Designing an antibody against an HMA domain-containing protein

The target is an HMA domain-containing protein from a Planctomycetota bacterium: MLRYAVSNLGPETSQGNQEKLLAALRTVEGIKDISLTPAQKEITFNINGPEPKVKVLHAACATAGFTLGNRM

The starting antibody Fv has this sequence: VH: QVQLQQSGSEMARPGASVKLPCKASGDTLTNFFSHWVKQRHGHGPEWIGNIIPFINFANYAEKFKNKVTLTVDRSSRTVYMHLSRLTSEDSAVYYCTRDYVQIEYTYWGQGTSLTVSS VL: DILMTQTPLSLPVSLGDQASISCRSSQNPLESDGVYDIEWYLQRPGQSPKLLIYKTSDLDSGVPDRFSGSGSGTDFTLKISRVEAEDLGIYYCFQEGLFYGTFGGGTKLEIK

The predicted pose of the binder on its target:
Amino acid sequence: MLRYAVSNLGPETSQGNQEKLLAALRTVEGIKDISLTPAQKEITFNINGPEPKVKVLHAACATAGFTLGNRM
Amino acid sequence: QVQLQQSGSEMARPGASVKLPCKASGDTLTNFFSHWVKQRHGHGPEWIGNIIPFINFANYAEKFKNKVTLTVDRSSRTVYMHLSRLTSEDSAVYYCTRDYVQIEYTYWGQGTSLTVSS
Amino acid sequence: DILMTQTPLSLPVSLGDQASISCRSSQNPLESDGVYDIEWYLQRPGQSPKLLIYKTSDLDSGVPDRFSGSGSGTDFTLKISRVEAEDLGIYYCFQEGLFYGTFGGGTKLEIK
Repeated sequence: MLRYAVSNLGPETSQGNQEKLLAALRTVEGIKDISLTPAQKEITFNINGPEPKVKVLHAACATAGFTLGNRM
Repeated sequence: QVQLQQSGSEMARPGASVKLPCKASGDTLTNFFSHWVKQRHGHGPEWIGNIIPFINFANYAEKFKNKVTLTVDRSSRTVYMHLSRLTSEDSAVYYCTRDYVQIEYTYWGQGTSLTVSS
Repeated sequence: DILMTQTPLSLPVSLGDQASISCRSSQNPLESDGVYDIEWYLQRPGQSPKLLIYKTSDLDSGVPDRFSGSGSGTDFTLKISRVEAEDLGIYYCFQEGLFYGTFGGGTKLEIK
């Protein structure tokens, strides 16, 4: 299981924007079991096959209006 | 092995526009990103920008923002680089690349030699 | 914008020599996954650049182990333990950021 900070995800993030982030992350091949934890400003997921390149995770978050931070 | 297909040579007049294709034989528009690189004769390579077709996301170096547009045609499964308002400074070899998200290898096209002259 | 400063510009060698090429980034290029995503390419005349090293130190498939990469922070190095004729050409470092990339200026490895 991998864990990343998402600096502009928080308890105030609307359900619609959270769904947009989930939808964008689901387009990334090689990750599954995606979970958002807005209270912690984090996302988690499991790897399916080789680990996807991190720049693709950054780009997916960015299309939904979110900034991927560091792996924890 | 993925092979990227680019046109070998393109010619254009100043002020015109061109559309340079980049396609992978036998592949789909799946999880990859595609960089474009300019190299003038006798110079080092310059990064132009990239496109991530599966999330419809493109970025450009500041120098190229008003010169270049990257698109994908899903029916032909082709990434295109559009160059506008051509000048002689646009004469160069243009490479496309592909980085598949779960593969640590970068695939390079052989390049398109663009000549802009009157 | 991020700059990649590559030295030397020209590196004359004899075959069998060791060679070392340096690349300095204007900003720390550490990625969110804790990896320095620095690549090294060799370009021979009339050819596209060929990837040698990715993630600072990982050799691309088929690249001889006389090539090695290292670095952290802002300073990165490519080394060749024993230069062979096929190693001659222009070497470029490349930093790929999230939304942009930058090549170094190049180092010509040539026979003195």

All structures and binding changes described here are computational predictions, not measurements.

The first step puts aspartate in place of both H:Glu104 and L:Ser32, and comes out far behind in the prediction. (H: and L: mark the antibody's heavy and light chains, each numbered sequentially, and unprefixed residues are the target's.) In the starting design, H:Glu104 only grazes Lys53, while L:Ser32 hydrogen-bonds to His58 and to the backbone of Gly69 and Arg71. The variant cannot be placed reliably on the target. Aspartate may be a poor substitute for a hydroxyl that can donate hydrogen bonds, though either change could be responsible. The starting design remains the reference, the design to beat.

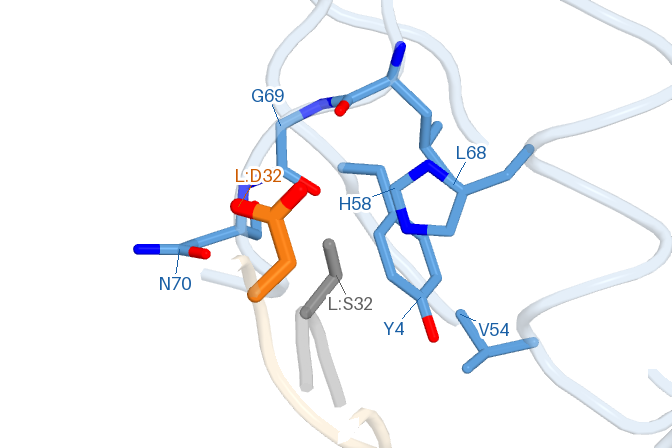
Aspartate in place of L:Ser32, overlaid on the earlier pose near His58 and Gly69, with the old side chain gray, the new one orange and target residues blue. Only one of the repeated predictions is pictured each time, with dashes for its possible hydrogen bonds; the discussion ignores those that don't recur across predictions.

Next come tyrosine in place of H:Gln102, aspartate in place of L:Glu31 and asparagine in place of L:Asp33, which together outperform the reference in silico. At position 102 of CDR-H3, glutamine touched Glu29 and Pro50 and bonded to the backbone of Asn48 and Pro50. Tyrosine bonds to the Glu29 backbone instead, and its broad ring extends the contact to Glu51 and Pro52. In CDR-L1, L:Asp31 settles against Val54, while L:Asn33 removes a negative charge near Glu51 and hydrogen-bonds to Tyr4. H:Glu104 also gains a salt bridge to Lys53. Better surface coverage and less repulsion may both help, and all three changes enter the reference.

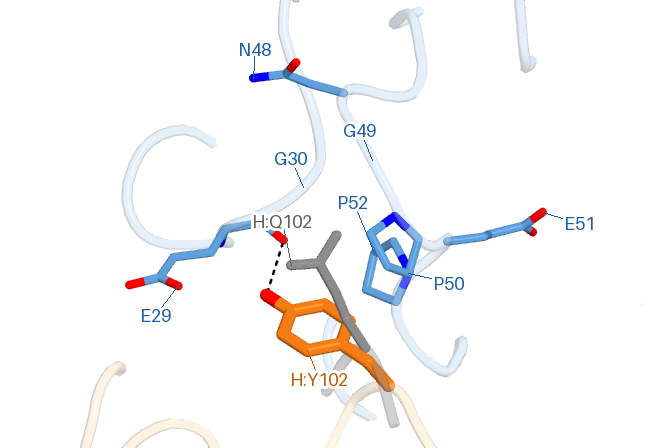
Tyrosine in place of H:Gln102, with Glu29, Pro50, Glu51 and Pro52.

Glycine in place of L:Ser32, with alanine in place of L:Leu98, is predicted to be strongly deleterious. Glycine keeps the backbone bond to Arg71 but loses those to His58 and Gly69. Alanine still reaches His58, with less surface to offer. Trimming both side chains probably loosens the light chain's hold, and new salt bridges from H:Asp99 to Lys53 and Lys55 do not rescue the variant.

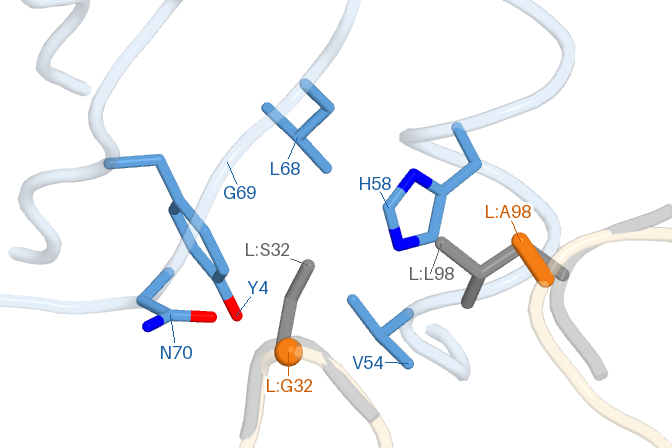
Glycine in place of L:Ser32 and alanine in place of L:Leu98, near His58 and Gly69.

Alanine in place of H:Val101 comes out ahead in the prediction. Valine lay against Pro52 and Val56 and made a backbone-to-backbone hydrogen bond with Lys53. Alanine gives up the side-chain contacts but keeps that bond, and the backbone of nearby H:Ile103 now bonds to Lys53 too. A smaller side chain may let CDR-H3 seat itself more comfortably. This variant becomes the reference.

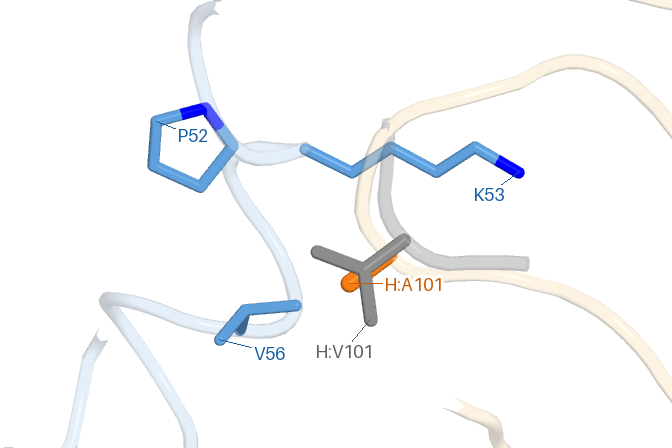
Alanine in place of H:Val101, beside Pro52, Lys53 and Val56.

The fifth step combines tryptophan in place of H:Phe54, tyrosine in place of H:Asp99 and serine in place of L:Glu96. It underperforms badly in silico, and no dependable complex emerges. In the reference, H:Phe54 rests on Val56, H:Asp99 pairs with Lys53 and L:Glu96 with Lys55. Removing acidic partners from both lysines is a plausible cause, as is crowding by the larger ring.

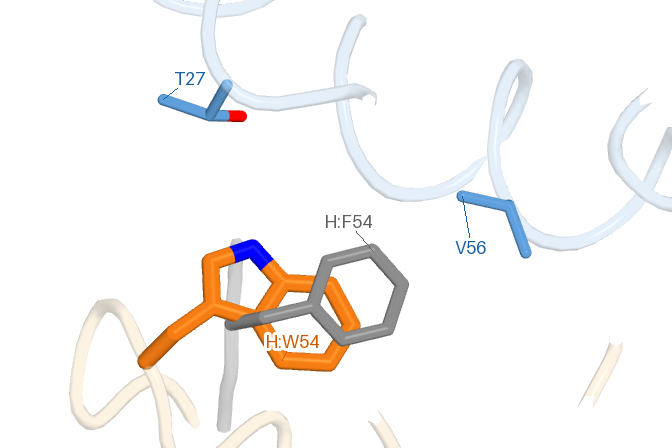
Tryptophan in place of H:Phe54, overlaid on the earlier pose near Thr27 and Val56.

With lysine in place of H:Ile55, serine in place of H:Asp99 and valine in place of L:Ser32, the design falls far behind in the prediction. H:Ile55, in CDR-H2, normally covers Thr27, Ala59 and Ala60, a largely nonpolar helical patch with little to offer a charged group. The other changes remove the acid paired with Lys53 and the hydroxyl next to Gly69. The variant's position on the target is uncertain, so these explanations are tentative.

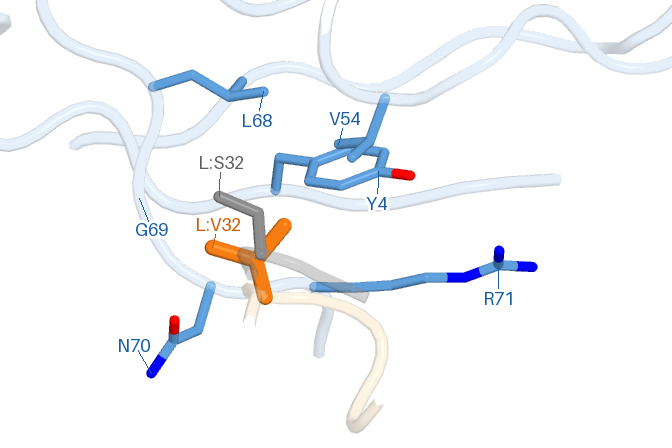
Valine in place of L:Ser32, overlaid on the earlier pose near Tyr4, Gly69 and Arg71.

Leucine in place of H:Ile52, glycine in place of H:Ile55 and serine in place of H:Phe57 are together predicted to be highly deleterious. H:Ile52 only brushes Ala59, but H:Ile55 covers the patch around it and H:Phe57 lies across Ala59 and Thr63. Glycine and serine strip away much of this hydrophobic surface, which may be why no convincing binding arrangement is found.

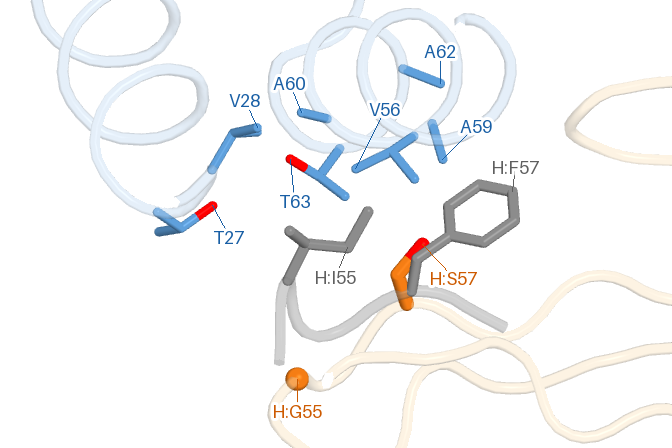
Glycine in place of H:Ile55 and serine in place of H:Phe57, overlaid on the earlier pose near Ala59, Ala60 and Thr63.

Tyrosine in place of H:Phe33, with aspartate in place of H:Tyr100, is predicted to be beneficial. In CDR-H1, phenylalanine simply leaned on Lys55. Tyrosine lies against both Lys53 and Lys55 and hydrogen-bonds to them, a natural match for lysine's greasy stem and polar tip. H:Asp100 keeps the backbone bond to Lys53, and its charge may suit the area, although it forms no salt bridge. Their separate contributions are unknown, and the reference takes on both.

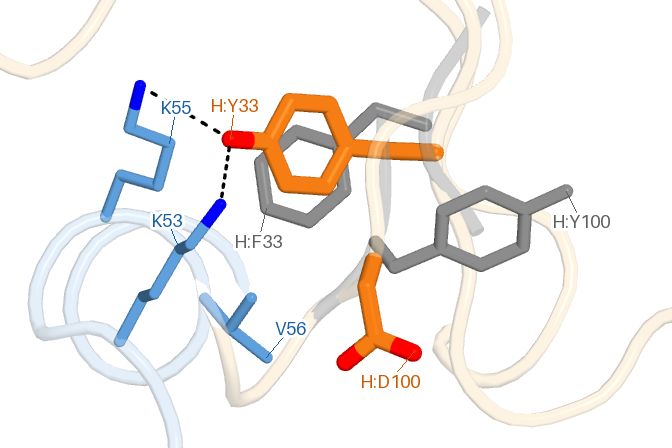
Tyrosine in place of H:Phe33 and aspartate in place of H:Tyr100, with Lys53, Lys55 and Val56.

The ninth step, methionine in place of H:Phe57 and tryptophan in place of H:Tyr102, underperforms by a wide margin in silico. Methionine keeps contact with Ala59 and Thr63 and adds Ala62. Tryptophan covers the same residues as tyrosine but lacks its bond to the Glu29 backbone. Meanwhile, H:Tyr33 loses its bond to Lys55 and H:Ile55 slips off Thr27. Similar coverage may not be enough when polar contacts are disturbed.

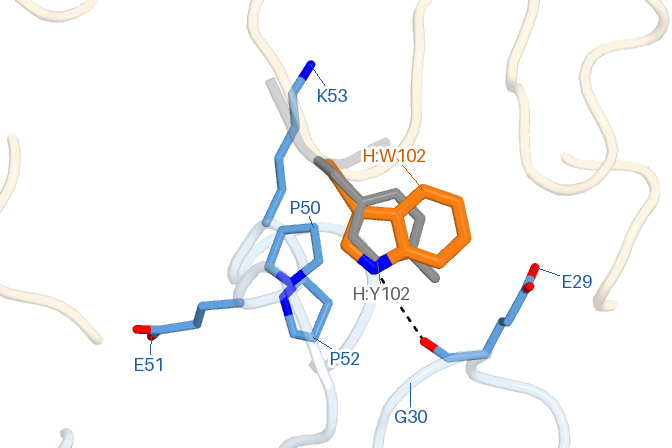
Tryptophan in place of H:Tyr102, with Glu29, Pro50, Glu51 and Pro52.

Proline in place of H:Ile55, on its own, comes out well behind in the prediction. Contact with Thr27, Ala59 and Ala60 gives way to contact with Thr63 alone. The effects spread: H:Phe54 leaves Val56, and Lys55 loses its hydrogen bond with H:Tyr33 and its salt bridge with L:Asp37. Proline's constrained backbone may reshape CDR-H2 and shift the wider interface.

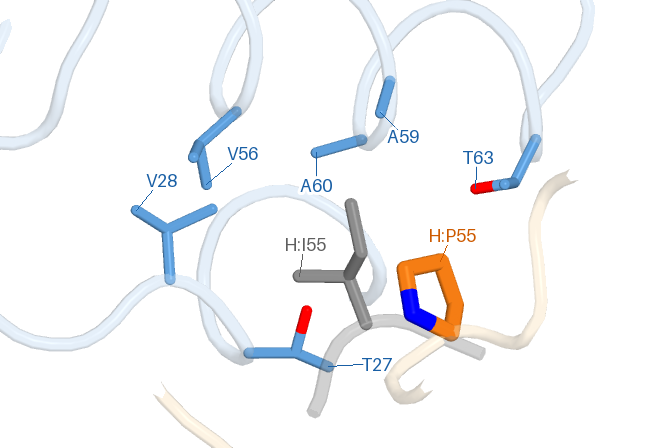
Proline in place of H:Ile55, near Thr27, Ala59, Ala60 and Thr63.

For glycine in place of H:Tyr102 and arginine in place of L:Asp37, the predicted effect is severely deleterious. Glycine removes the ring spanning Glu29 and Pro50 to Pro52, while arginine puts a positive charge where an acid paired with Lys55. Either could explain why the variant has no trustworthy docked structure.

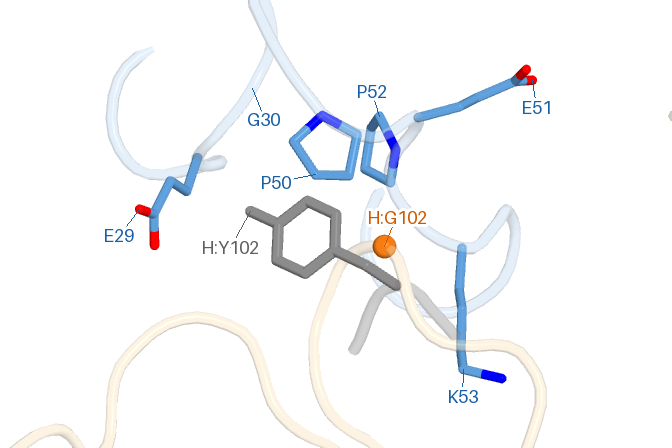
Glycine in place of H:Tyr102, with Glu29, Pro50, Glu51 and Pro52.

Threonine in place of H:Ile55, together with arginine in place of L:Asn33, lags far behind in the prediction, and its placement is unreliable. Threonine offers the alanine patch a smaller, more polar surface. Arginine might seem suited to nearby Glu51, but it may be too long for the spot where asparagine bonds to Tyr4 and touches Val54.

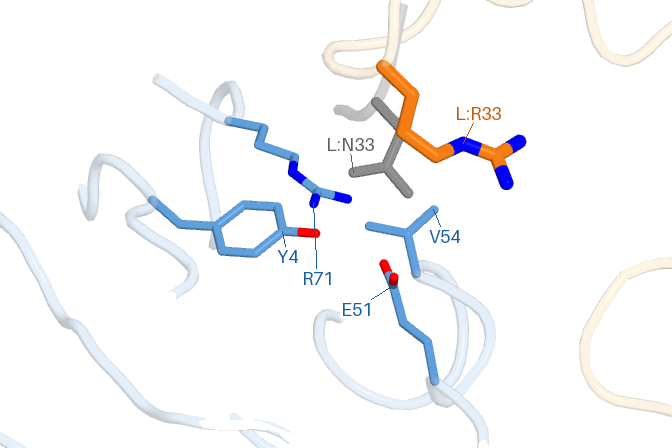
Arginine in place of L:Asn33, overlaid on the earlier pose among Tyr4, Glu51, Val54 and Arg71.

Tyrosine in place of H:Glu104 is predicted to be neutral. The salt bridge to Lys53 is exchanged for a ring resting against that lysine. The two interactions may be of similar value here, so this particular charge pair seems dispensable. The reference keeps glutamate.

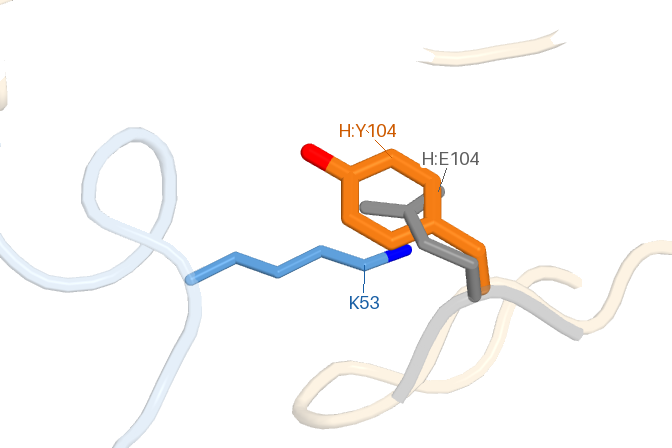
Tyrosine in place of H:Glu104, beside Lys53.

A step with leucine in place of H:Ile55, glutamate in place of H:Asp99 and threonine in place of H:Ile103 greatly underperforms in silico. Leucine keeps Ala59 and Ala60 but misses Thr27. H:Asp99 has no stable target contact in the current reference, whereas glutamate bridges to Lys53 and Lys55. Threonine preserves the backbone bond to Lys53. These contacts do not readily explain so large a drop.

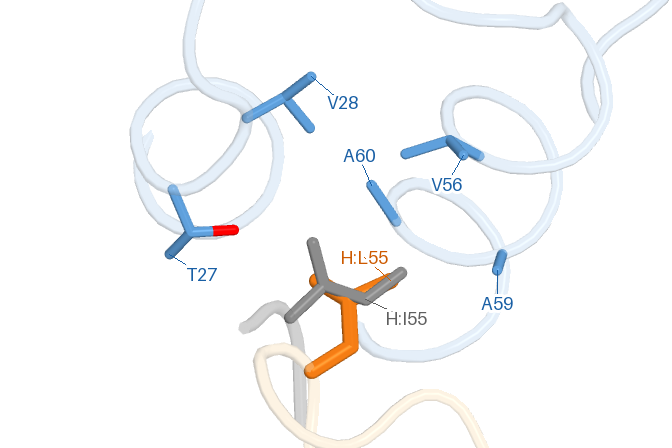
Leucine in place of H:Ile55, near Thr27, Ala59 and Ala60.

Leucine in place of L:Pro29 comes out about level in the prediction. Neither residue makes lasting contact with the target, which fits the lack of effect, and the reference is unchanged.

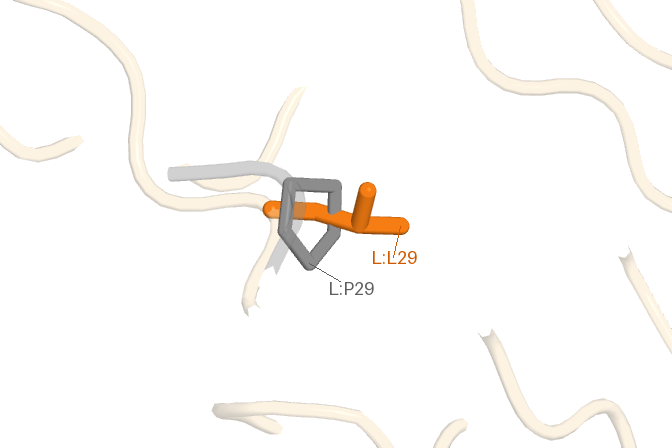
Leucine in place of L:Pro29, with no target residue close enough to be drawn.

The best design is therefore the reference from the eighth step, carrying H:Tyr33, H:Asp100, H:Ala101, H:Tyr102, L:Asp31 and L:Asn33. It comes out far ahead of the start in the prediction, with a confidently modelled interface.

Its sequence is: VH: QVQLQQSGSEMARPGASVKLPCKASGDTLTNFYSHWVKQRHGHGPEWIGNIIPFINFANYAEKFKNKVTLTVDRSSRTVYMHLSRLTSEDSAVYYCTRDDAYIEYTYWGQGTSLTVSS VL: DILMTQTPLSLPVSLGDQASISCRSSQNPLDSNGVYDIEWYLQRPGQSPKLLIYKTSDLDSGVPDRFSGSGSGTDFTLKISRVEAEDLGIYYCFQEGLFYGTFGGGTKLEIK

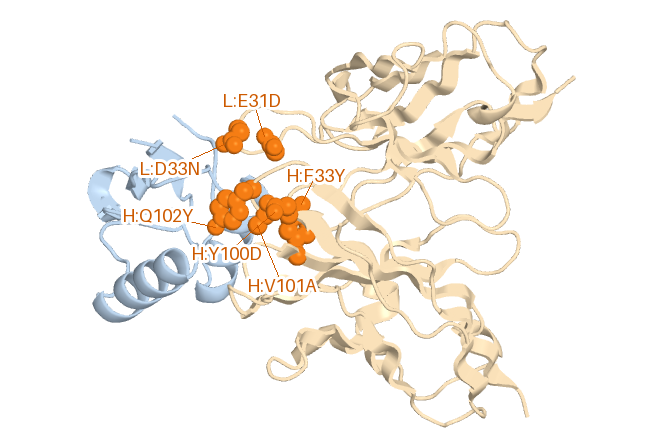
The final complex, with the target pale blue, the antibody pale orange and side chains that differ from the start shown as orange spheres.

The predictions favor a binder built around the target's Lys53 and Lys55. That means tyrosine at H:33 against both, acids at L:37 and L:96 for Lys55, and a CDR-H3 backbone free to bond with Lys53, helped by a small alanine at H:101. H:104 accepts glutamate or tyrosine. On one side, the favored design lays H:Tyr102 over Glu29 and Pro50 to Pro52, and covers the helical surface around Val56, Ala59 and Thr63 with hydrophobic H:Phe54, H:Ile55 and H:Phe57. On the other, it keeps a small hydroxyl at L:32 near Gly69, a neutral amide at L:33 near Tyr4 and Glu51, and leucine at L:98 against His58.

The clearest thing to avoid is proline at H:55. Other replacements of H:Ile55, L:Ser32 or H:Tyr102, and removal of the acids facing Lys55, also fare poorly in the predictions, though always alongside other changes. Extra salt bridges to the lysines are no guarantee of better predicted binding.